Side-chain recognition of an IDEAL domain-containing protein by an antibody Fv

The target is an IDEAL domain-containing protein from Metabacillus fastidiosus, or possibly one domain of it: MSQNFIVMKPFAHQIDCFCPDSIHAELLTINKQDIIKMTNECKFVDNNGWYSLIIINDESSFYIANEDLDMYVKQEKIISVLDIELKINYLKFSINQSLDKHDKVSFLKFTKELNDLRVFNTILNTM

The starting binder is an antibody Fv: VH: EVQLVESGGGLVQPDGSLRLSCAVSGYSIDDSLGHNWIRQTPGKGLEWVASVNSQGNTYYNPSVKGRITISRDGSKNTFYLQMNSLRAEDTAVYYCAKTTYLVGSITFSVWGQGTLVTVSS VL: DIQLTQSPSSLSASVGDRVTITCRASKSLYEDGQNYLNWYQQKPGRAPKLLIYAASRLKSGVPSRFSGSGSGTHFTLTISSLQPEDFATYYCQQTYSSLLTFGQGTKVEIK

Backbone model:
Amino acid sequence: MSQNFIVMKPFAHQIDCFCPDSIHAELLTINKQDIIKMTNECKFVDNNGWYSLIIINDESSFYIANEDLDMYVKQEKIISVLDIELKINYLKFSINQSLDKHDKVSFLKFTKELNDLRVFNTILNTM
Amino acid sequence: EVQLVESGGGLVQPDGSLRLSCAVSGYSIDDSLGHNWIRQTPGKGLEWVASVNSQGNTYYNPSVKGRITISRDGSKNTFYLQMNSLRAEDTAVYYCAKTTYLVGSITFSVWGQGTLVTVSS
Amino acid sequence: DIQLTQSPSSLSASVGDRVTITCRASKSLYEDGQNYLNWYQQKPGRAPKLLIYAASRLKSGVPSRFSGSGSGTHFTLTISSLQPEDFATYYCQQTYSSLLTFGQGTKVEIK
Repeated sequence: MSQNFIVMKPFAHQIDCFCPDSIHAELLTINKQDIIKMTNECKFVDNNGWYSLIIINDESSFYIANEDLDMYVKQEKIISVLDIELKINYLKFSINQSLDKHDKVSFLKFTKELNDLRVFNTILNTM
Repeated sequence: EVQLVESGGGLVQPDGSLRLSCAVSGYSIDDSLGHNWIRQTPGKGLEWVASVNSQGNTYYNPSVKGRITISRDGSKNTFYLQMNSLRAEDTAVYYCAKTTYLVGSITFSVWGQGTLVTVSS
Repeated sequence: DIQLTQSPSSLSASVGDRVTITCRASKSLYEDGQNYLNWYQQKPGRAPKLLIYAASRLKSGVPSRFSGSGSGTHFTLTISSLQPEDFATYYCQQTYSSLLTFGQGTKVEIK
């Protein structure tokens, strides 16, 4: 299964043109709630390493360096659909556990975190 | 729905000026990739004229450089082609088109219907 | 400048025919495993429509009877079984250089 990501924070990504005349290379603005779909297509570029072909919002596709993708995940700019689903499930469990233990501080913390993720519910339900 | 609509074409005398507009709906031109003008002469093929990218950088076909200026206005969601010192060879249907990258290569995926510019004495 | 020359300039064909159009580039359009060549279809009174990108990749929503092939300097657009809606002019386009250029077009007419 190809992995999908949801954009958590806006950022700019330099689209690499592998043509000899890079004048058409562009800086793409990637916005919160944009969807990045991974494909199974990859290629190795001398001196730059492995690239994966991605599709943004079912519109544009281009190769992205795997190193850049990993960096965006580490910077919390993007999150995999699987990981955000796991996070939501963890928060729901933690809220219930906090209620069982009468732990108001944890309840309020986890409830706020879950509420902050509700903006992504529509995207997750339509995927 | 994504739409590009050109306007401002018409008859103009040699050495005259004309400004074409491309009104965009369905997305914000501030949040998208580049925008382009492509022209087609009657009985001839297609010729790329000018581009403006998301960063505001402009690019021109050498055949029109110095006479033609592409610009954009994000508040009106519109981009423009200012044409000066017009010549008979500038007679064409002018299309605006949106840049889309497919497999990292530039494509013109969405086009307007075109507007006719006629340069005659 | 990269010049694209299409062959033939026009052709007449019947519904159901296999149609082949060629595009020859004045220099190679191949770099790092990719050919920078697109195909467009244009019907009278309408804007061009993208059919094929990267020489051989079919744009979403384009019928599978369209295919592209070739590499380097020689490229082919094929329509396996011509339909009434396919009578149009076809253009190749290169995106290898900053000066984007199109072929002169191939008009496909009903016989």

The site combines loops bearing target I15 to C19, S22 to H24, E26 and E41 with strands bearing Q14, L27 to T29, K43, L53 and E59 to Y63. Binder residues are marked heavy or light and numbered sequentially along each chain; residues named without a chain belong to the target. All structures and binding outcomes here are computer predictions, not measurements. Each round mutates the incumbent, the best design so far, and is judged against it.

1. The first round changes S to R at heavy position 105 in CDR-H3, with E to S at light 31 and Q to I at light 34 in CDR-L1. Heavy S105 has no stable contact, light E31 rests on P20, and light Q34 grazes K43 and Y63. The combination is likely a large improvement, and it becomes the incumbent. Heavy R105 hydrogen-bonds to the backbone of C17 and F18 and lies against C19 and H24, while the new light residues only skim the target. Arginine's reach and hydrogen-bond donors plausibly suit this loop, though the round cannot apportion credit.

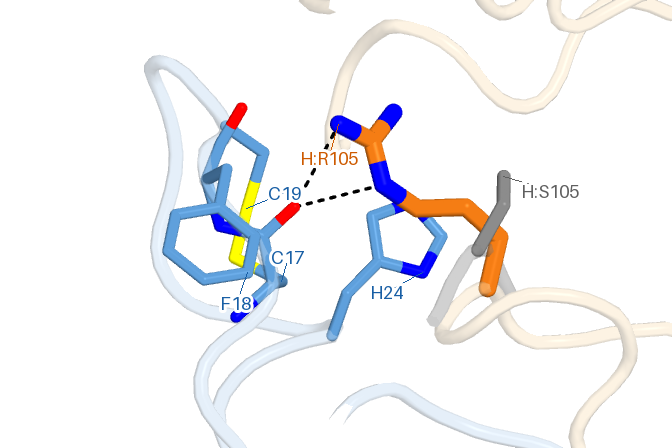
S to R at heavy 105 is shown beside target C17, F18, C19 and H24, with the old side chain gray, the new one orange and target residues blue. Dashes in these pictures mark polar contacts in a single prediction; a bond that most other predictions lack is treated as absent in the text.

2. Y becomes F at heavy position 101 in CDR-H3. The tyrosine lies against I15, H24 and E26, hydrogen-bonds to E26, and uses its backbone to bond with S60 and S61. Engagement of the target by this variant is predicted to wane, so the incumbent stays. Phenylalanine retains the packing on I15 and E26 and the S61 bond but loses the rest. A ring this bulky may need a polar tip to sit well beside E26.

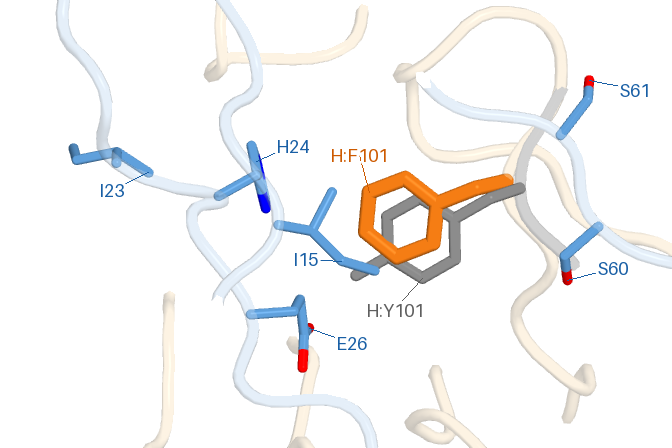
Y to F at heavy 101 is shown with target I15, H24, E26, S60 and S61.

3. R returns to S at heavy position 105, where arginine bonds to the backbone of C17 and F18 and leans on C19 and H24. If the binder takes on this mutation, its engagement will likely be impaired, and arginine is retained. Serine holds no lasting contact, presumably being too short to reach the loop. This single reversal shows that arginine contributes to the predicted gain of round 1.

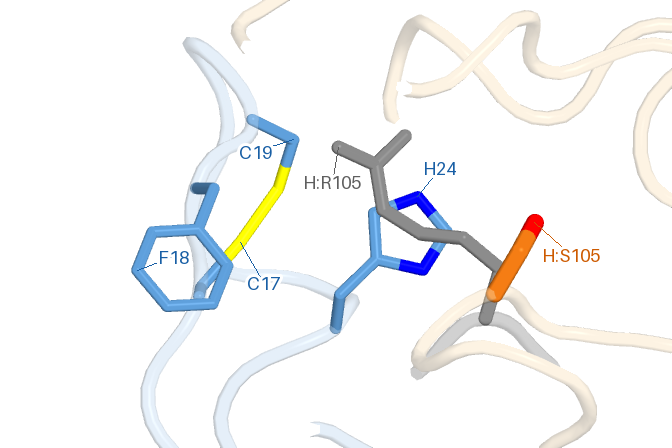
R to S at heavy 105 is shown with target C17, F18, C19 and H24.

4. This round changes L to Y at heavy 33 in CDR-H1, G to L at heavy 104 in CDR-H3, and Y to T at light 36 in CDR-L1. Heavy L33 packs against L28, heavy G104 shares a backbone hydrogen bond with S61, and light Y36 brushes C17. The set is likely a major setback and is dropped. Heavy L104 reaches F18 and Y63 but lacks the S61 bond, heavy Y33 gives up L28, and light T36 falls out of contact. The added nonpolar packing apparently cannot cover these losses, but no one mutation can be blamed.

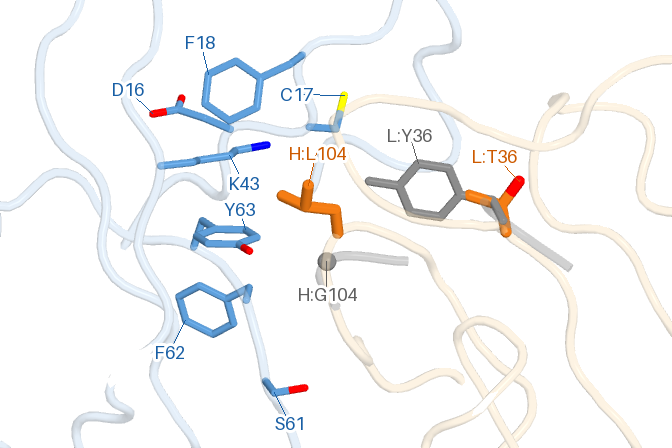
G to L at heavy 104 and Y to T at light 36 are shown near target C17, F18, S61 and Y63.

5. The mutations are Q to R at heavy 55 in CDR-H2, I to S at heavy 106 in CDR-H3, and S to N at light 97 in CDR-L3. Heavy Q55 touches L27 and bonds to its backbone, heavy I106 covers I23 and H24, and both heavy I106 and light S97 make backbone bonds to H24. Modelled engagement weakens, leaving the incumbent in place. Heavy R55 keeps the L27 packing without the bond, while heavy S106 and light N97 make only glancing contacts. A looser hold around H24 is one plausible cause.

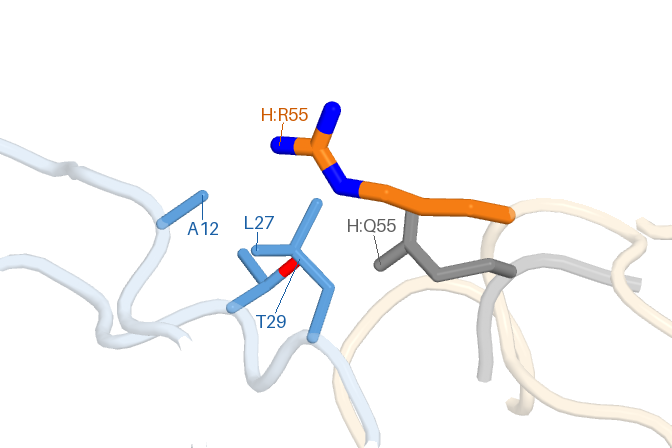
Q to R at heavy 55 is shown with target A12, L27 and T29.

6. S becomes L at heavy 51 in CDR-H2, R becomes E at light 57 in CDR-L2, and Y becomes L at light 96 in CDR-L3. Heavy S51 grazes I23, light R57 forms a salt bridge with E41, and light Y96 skims C19 and P20. With these mutations, engagement will likely be impaired, and none is kept. Heavy L51 settles against I23, but both light positions lose contact. Putting an acid in place of the partner of E41 may outweigh the added packing.

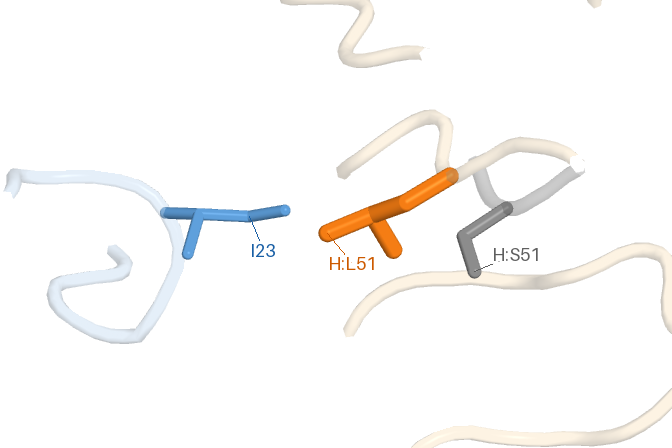
S to L at heavy 51 is shown with target I23.

7. This round changes T to N at heavy 100 in CDR-H3, with S to R at light 98 and L to H at light 100 in CDR-L3. Heavy T100 bonds to S60 and the E59 backbone, light S98 bonds to D21 and touches I23, and light L100 brushes H24. The set is likely a wash, and the incumbent stands. Heavy N100 keeps the E59 bond, light H100 has no stable contact, and light R98 moves to H24 and a salt bridge with E26. Heavy S54 meanwhile loses its bonds to E26, so gains and losses may cancel.

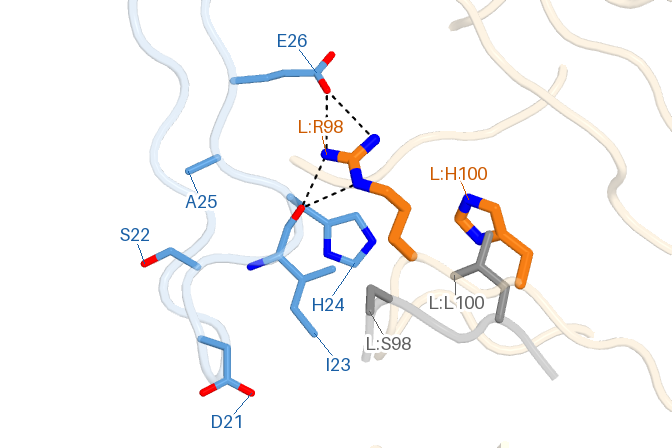
S to R at light 98 and L to H at light 100 are shown near target D21, I23, H24 and E26.

8. D becomes N at heavy 31 in CDR-H1, while R returns to S at heavy 105 and I to Q at light 34. Heavy D31 grazes the target's N31, heavy R105 grips the loop from C17 to H24, and light I34 skims E41 and Y63. Engagement is predicted to decline, and the variant is set aside. Heavy S105 again makes no lasting contact, and the other two positions remain marginal. Given round 3, the missing arginine is the likeliest cause.

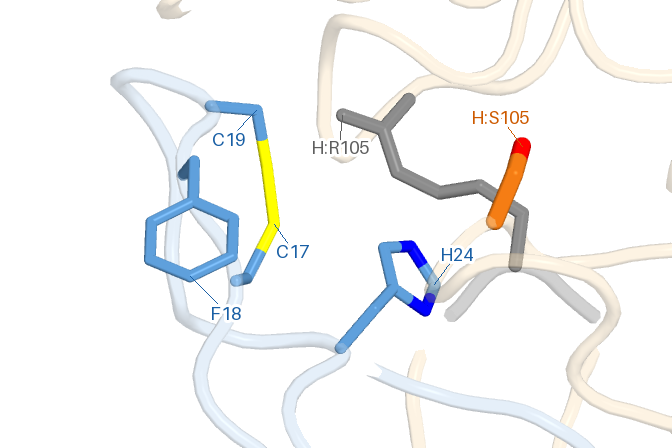
R to S at heavy 105 is shown against target C17, F18, C19 and H24.

9. Y becomes D at heavy position 101, where tyrosine spans I15, H24 and E26 and its backbone bonds with S60 and S61. If the binder takes on aspartate, its engagement will likely be severely impaired, so tyrosine remains. The prediction finds no reliable binding arrangement, leaving no new contacts to interpret. A negative charge would presumably be unwelcome between nonpolar I15 and acidic E26.

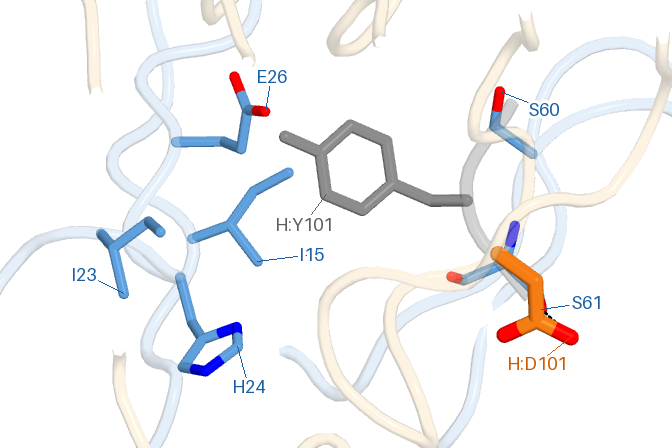
Y to D at heavy 101 is shown with target I15, H24, E26, S60 and S61.

10. R becomes L at light position 57, the salt-bridge partner of E41. This is likely a setback, and the incumbent holds. Leucine finds no stable contact. Since glutamate also loses contact here in round 6, the position seems to need a long, positively charged side chain.

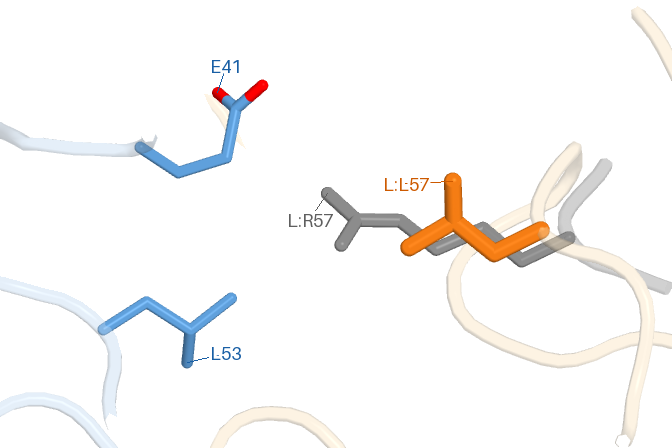
R to L at light 57 is shown with target E41 and L53.

11. Y becomes V at heavy position 101, replacing the ring that touches I15 and H24 and hydrogen-bonds to E26. Engagement is predicted to intensify, and this variant becomes the incumbent. Valine keeps the packing on I15 and E26 and the backbone bond with S61. Heavy L33 now also touches E26, and the backbone of heavy G34 bonds to it. Both valine and phenylalanine lack the hydroxyl, so the difference may lie in size: a compact, branched group could preserve the nonpolar contact while letting CDR-H1 approach E26.

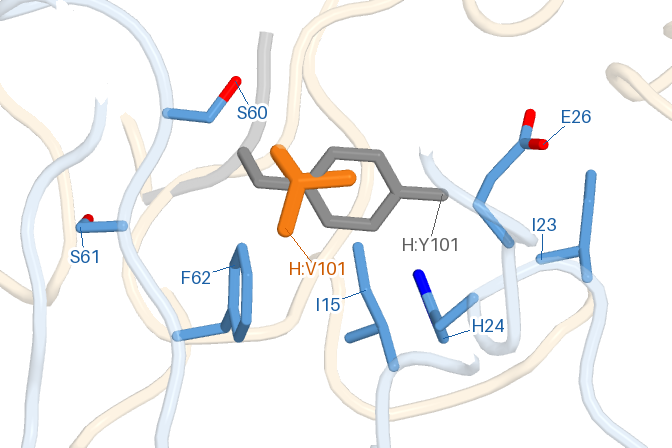
Y to V at heavy 101 is shown with target I15, H24, E26, S61 and F62.

12. The mutations are Y to V at heavy 59 in CDR-H2, R to F at heavy 105, and T to V at light 95 in CDR-L3. Heavy Y59 covers S22 and I23, heavy R105 lies against C19 and H24, and the backbone of light T95 bonds to H24. With this set, engagement will likely be greatly impaired, and it is discarded. Heavy V59 touches I23 and H24, but heavy F105 and light V95 both disengage. Bulk alone seems not to replace arginine, although the three effects cannot be separated.

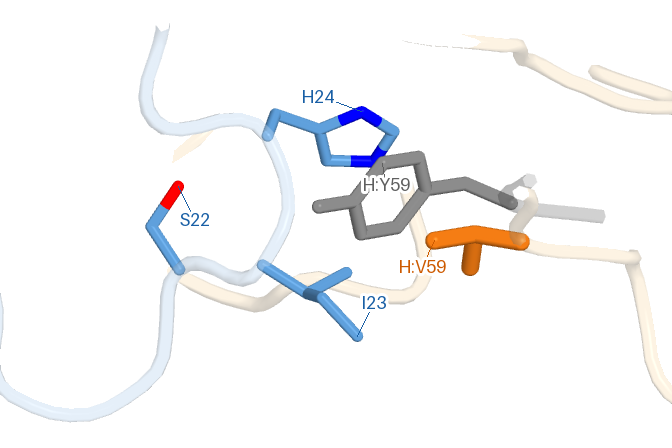
Y to V at heavy 59 is shown with target S22, I23 and H24.

13. G becomes N at heavy 34 in CDR-H1, S becomes F at light 97, and L becomes M at light 100. Heavy G34 and light S97 make backbone bonds to E26 and H24 respectively, and light L100 brushes I23 and H24. The combination is likely a large setback and is not carried forward. Heavy N34 bonds to E26 and packs against it, but heavy S54 loses its bonds to E26 and L27. Light F97 forfeits the H24 bond, and light M100 only grazes I23. Larger side chains may disturb places where the backbone needs a close approach.

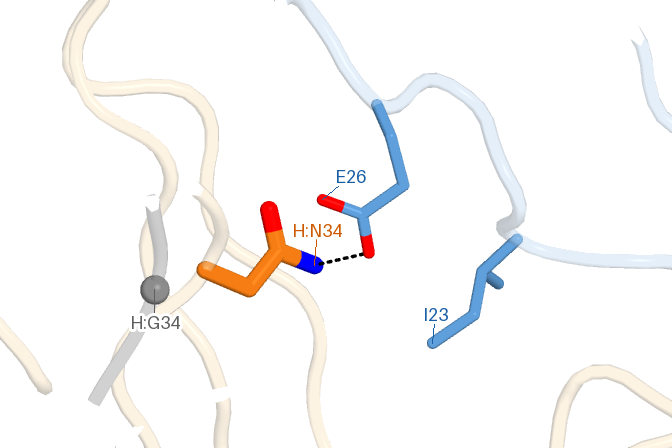
G to N at heavy 34 is shown with target I23 and E26.

14. N becomes I at heavy position 53 in CDR-H2, where asparagine has only a light touch on E26. Predicted engagement falls sharply, and asparagine stays. Isoleucine presses against E26, while heavy L33 and heavy G34 lose their contacts with it and heavy W48 leaves I23. A branched hydrocarbon here probably crowds the carboxylate without offering it a hydrogen bond.

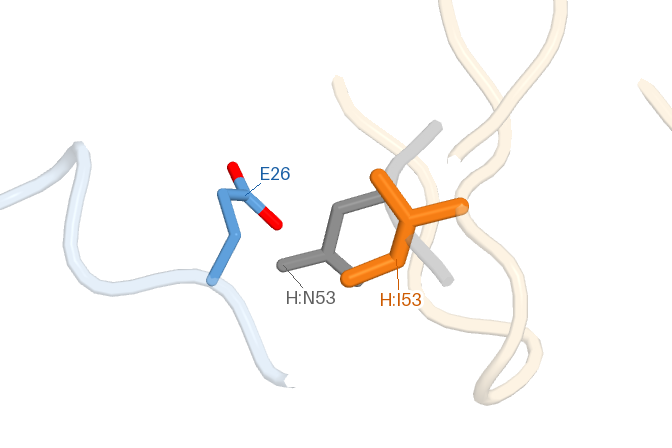
N to I at heavy 53 is shown with target E26.

15. D becomes N at heavy 31 and S becomes G at heavy 32, both in CDR-H1, while V returns to Y at heavy 101. The first two have no stable contact; heavy V101 touches I15 and E26 and pairs with the S61 backbone. If the binder takes on these mutations, its engagement will likely be impaired, so the incumbent remains. The new CDR-H1 residues only skim the target. Tyrosine regains its bonds to E26 and S60, but heavy L33 and heavy G34 lose E26. This mirrors round 11 and suggests that the ring obstructs CDR-H1.

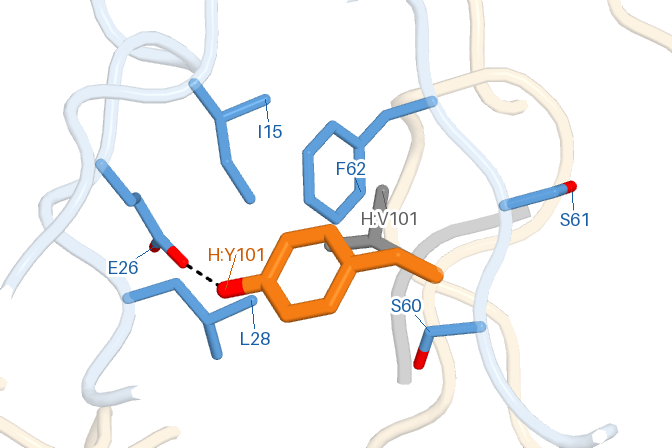
V to Y at heavy 101 is shown with target I15, E26, S60 and S61.

16. G becomes Q at heavy position 104, where glycine offers only a backbone bond with S61. This is likely an improvement, and the variant becomes the incumbent. Glutamine gives up that bond but lies against C17, F18, F62 and Y63 and hydrogen-bonds to the backbone of D16 and Y63. It appears to link loop and strand with an amide that leucine lacks, though the leucine of round 4 is never tested alone.

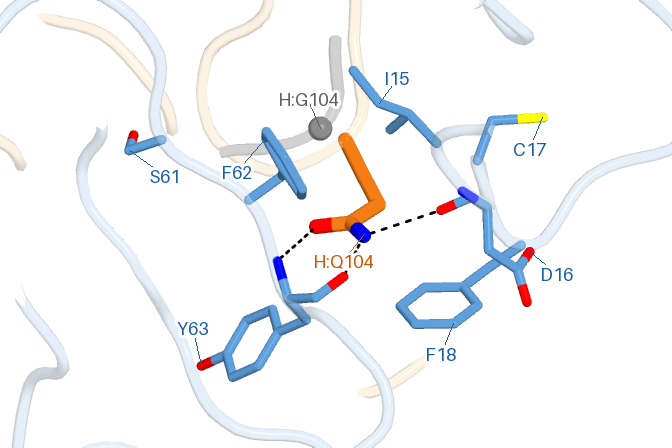
G to Q at heavy 104 is shown with target D16, C17, F18, S61, F62 and Y63.

The best design overall comes from round 16. It carries heavy V101, Q104 and R105 with light S31 and I34, has a confidently modelled interface, and is predicted to bind far better than the start.

Its sequence is: VH: EVQLVESGGGLVQPDGSLRLSCAVSGYSIDDSLGHNWIRQTPGKGLEWVASVNSQGNTYYNPSVKGRITISRDGSKNTFYLQMNSLRAEDTAVYYCAKTTVLVQRITFSVWGQGTLVTVSS VL: DIQLTQSPSSLSASVGDRVTITCRASKSLYSDGINYLNWYQQKPGRAPKLLIYAASRLKSGVPSRFSGSGSGTHFTLTISSLQPEDFATYYCQQTYSSLLTFGQGTKVEIK

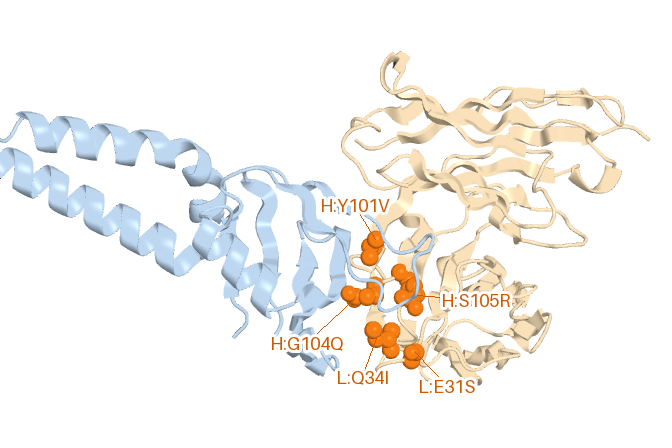
The final complex is shown with the target pale blue, the binder pale orange and the side chains that differ from the start as orange spheres.

The predictions favor a binder whose CDR-H3 pairs backbone to backbone with S61, through heavy 101 and 103, while its side chains reach into the neighboring loop. Heavy 101 does best with a compact nonpolar group against I15, E26 and F62. Heavy 104 and 105 suit long hydrogen-bond donors, glutamine and arginine, that can both pack and meet the target's backbone. Light 57 needs a positive charge for E41. Supporting contacts include heavy K98 with E59, nonpolar cover of I23 by heavy W48, Y59 and I106, and backbone bonds to H24 from heavy I106 and light T95 and S97.

The predictions also favor leaving room around E26 for heavy G34 and S54 to bond to it. They argue against an acid or an aromatic ring at heavy 101, a branched hydrocarbon at heavy 53, a short side chain at heavy 105, and loss of the charge at light 57. With less certainty, since these mutations come in groups, they discourage enlarging heavy 34 or light 97 and shrinking heavy 106.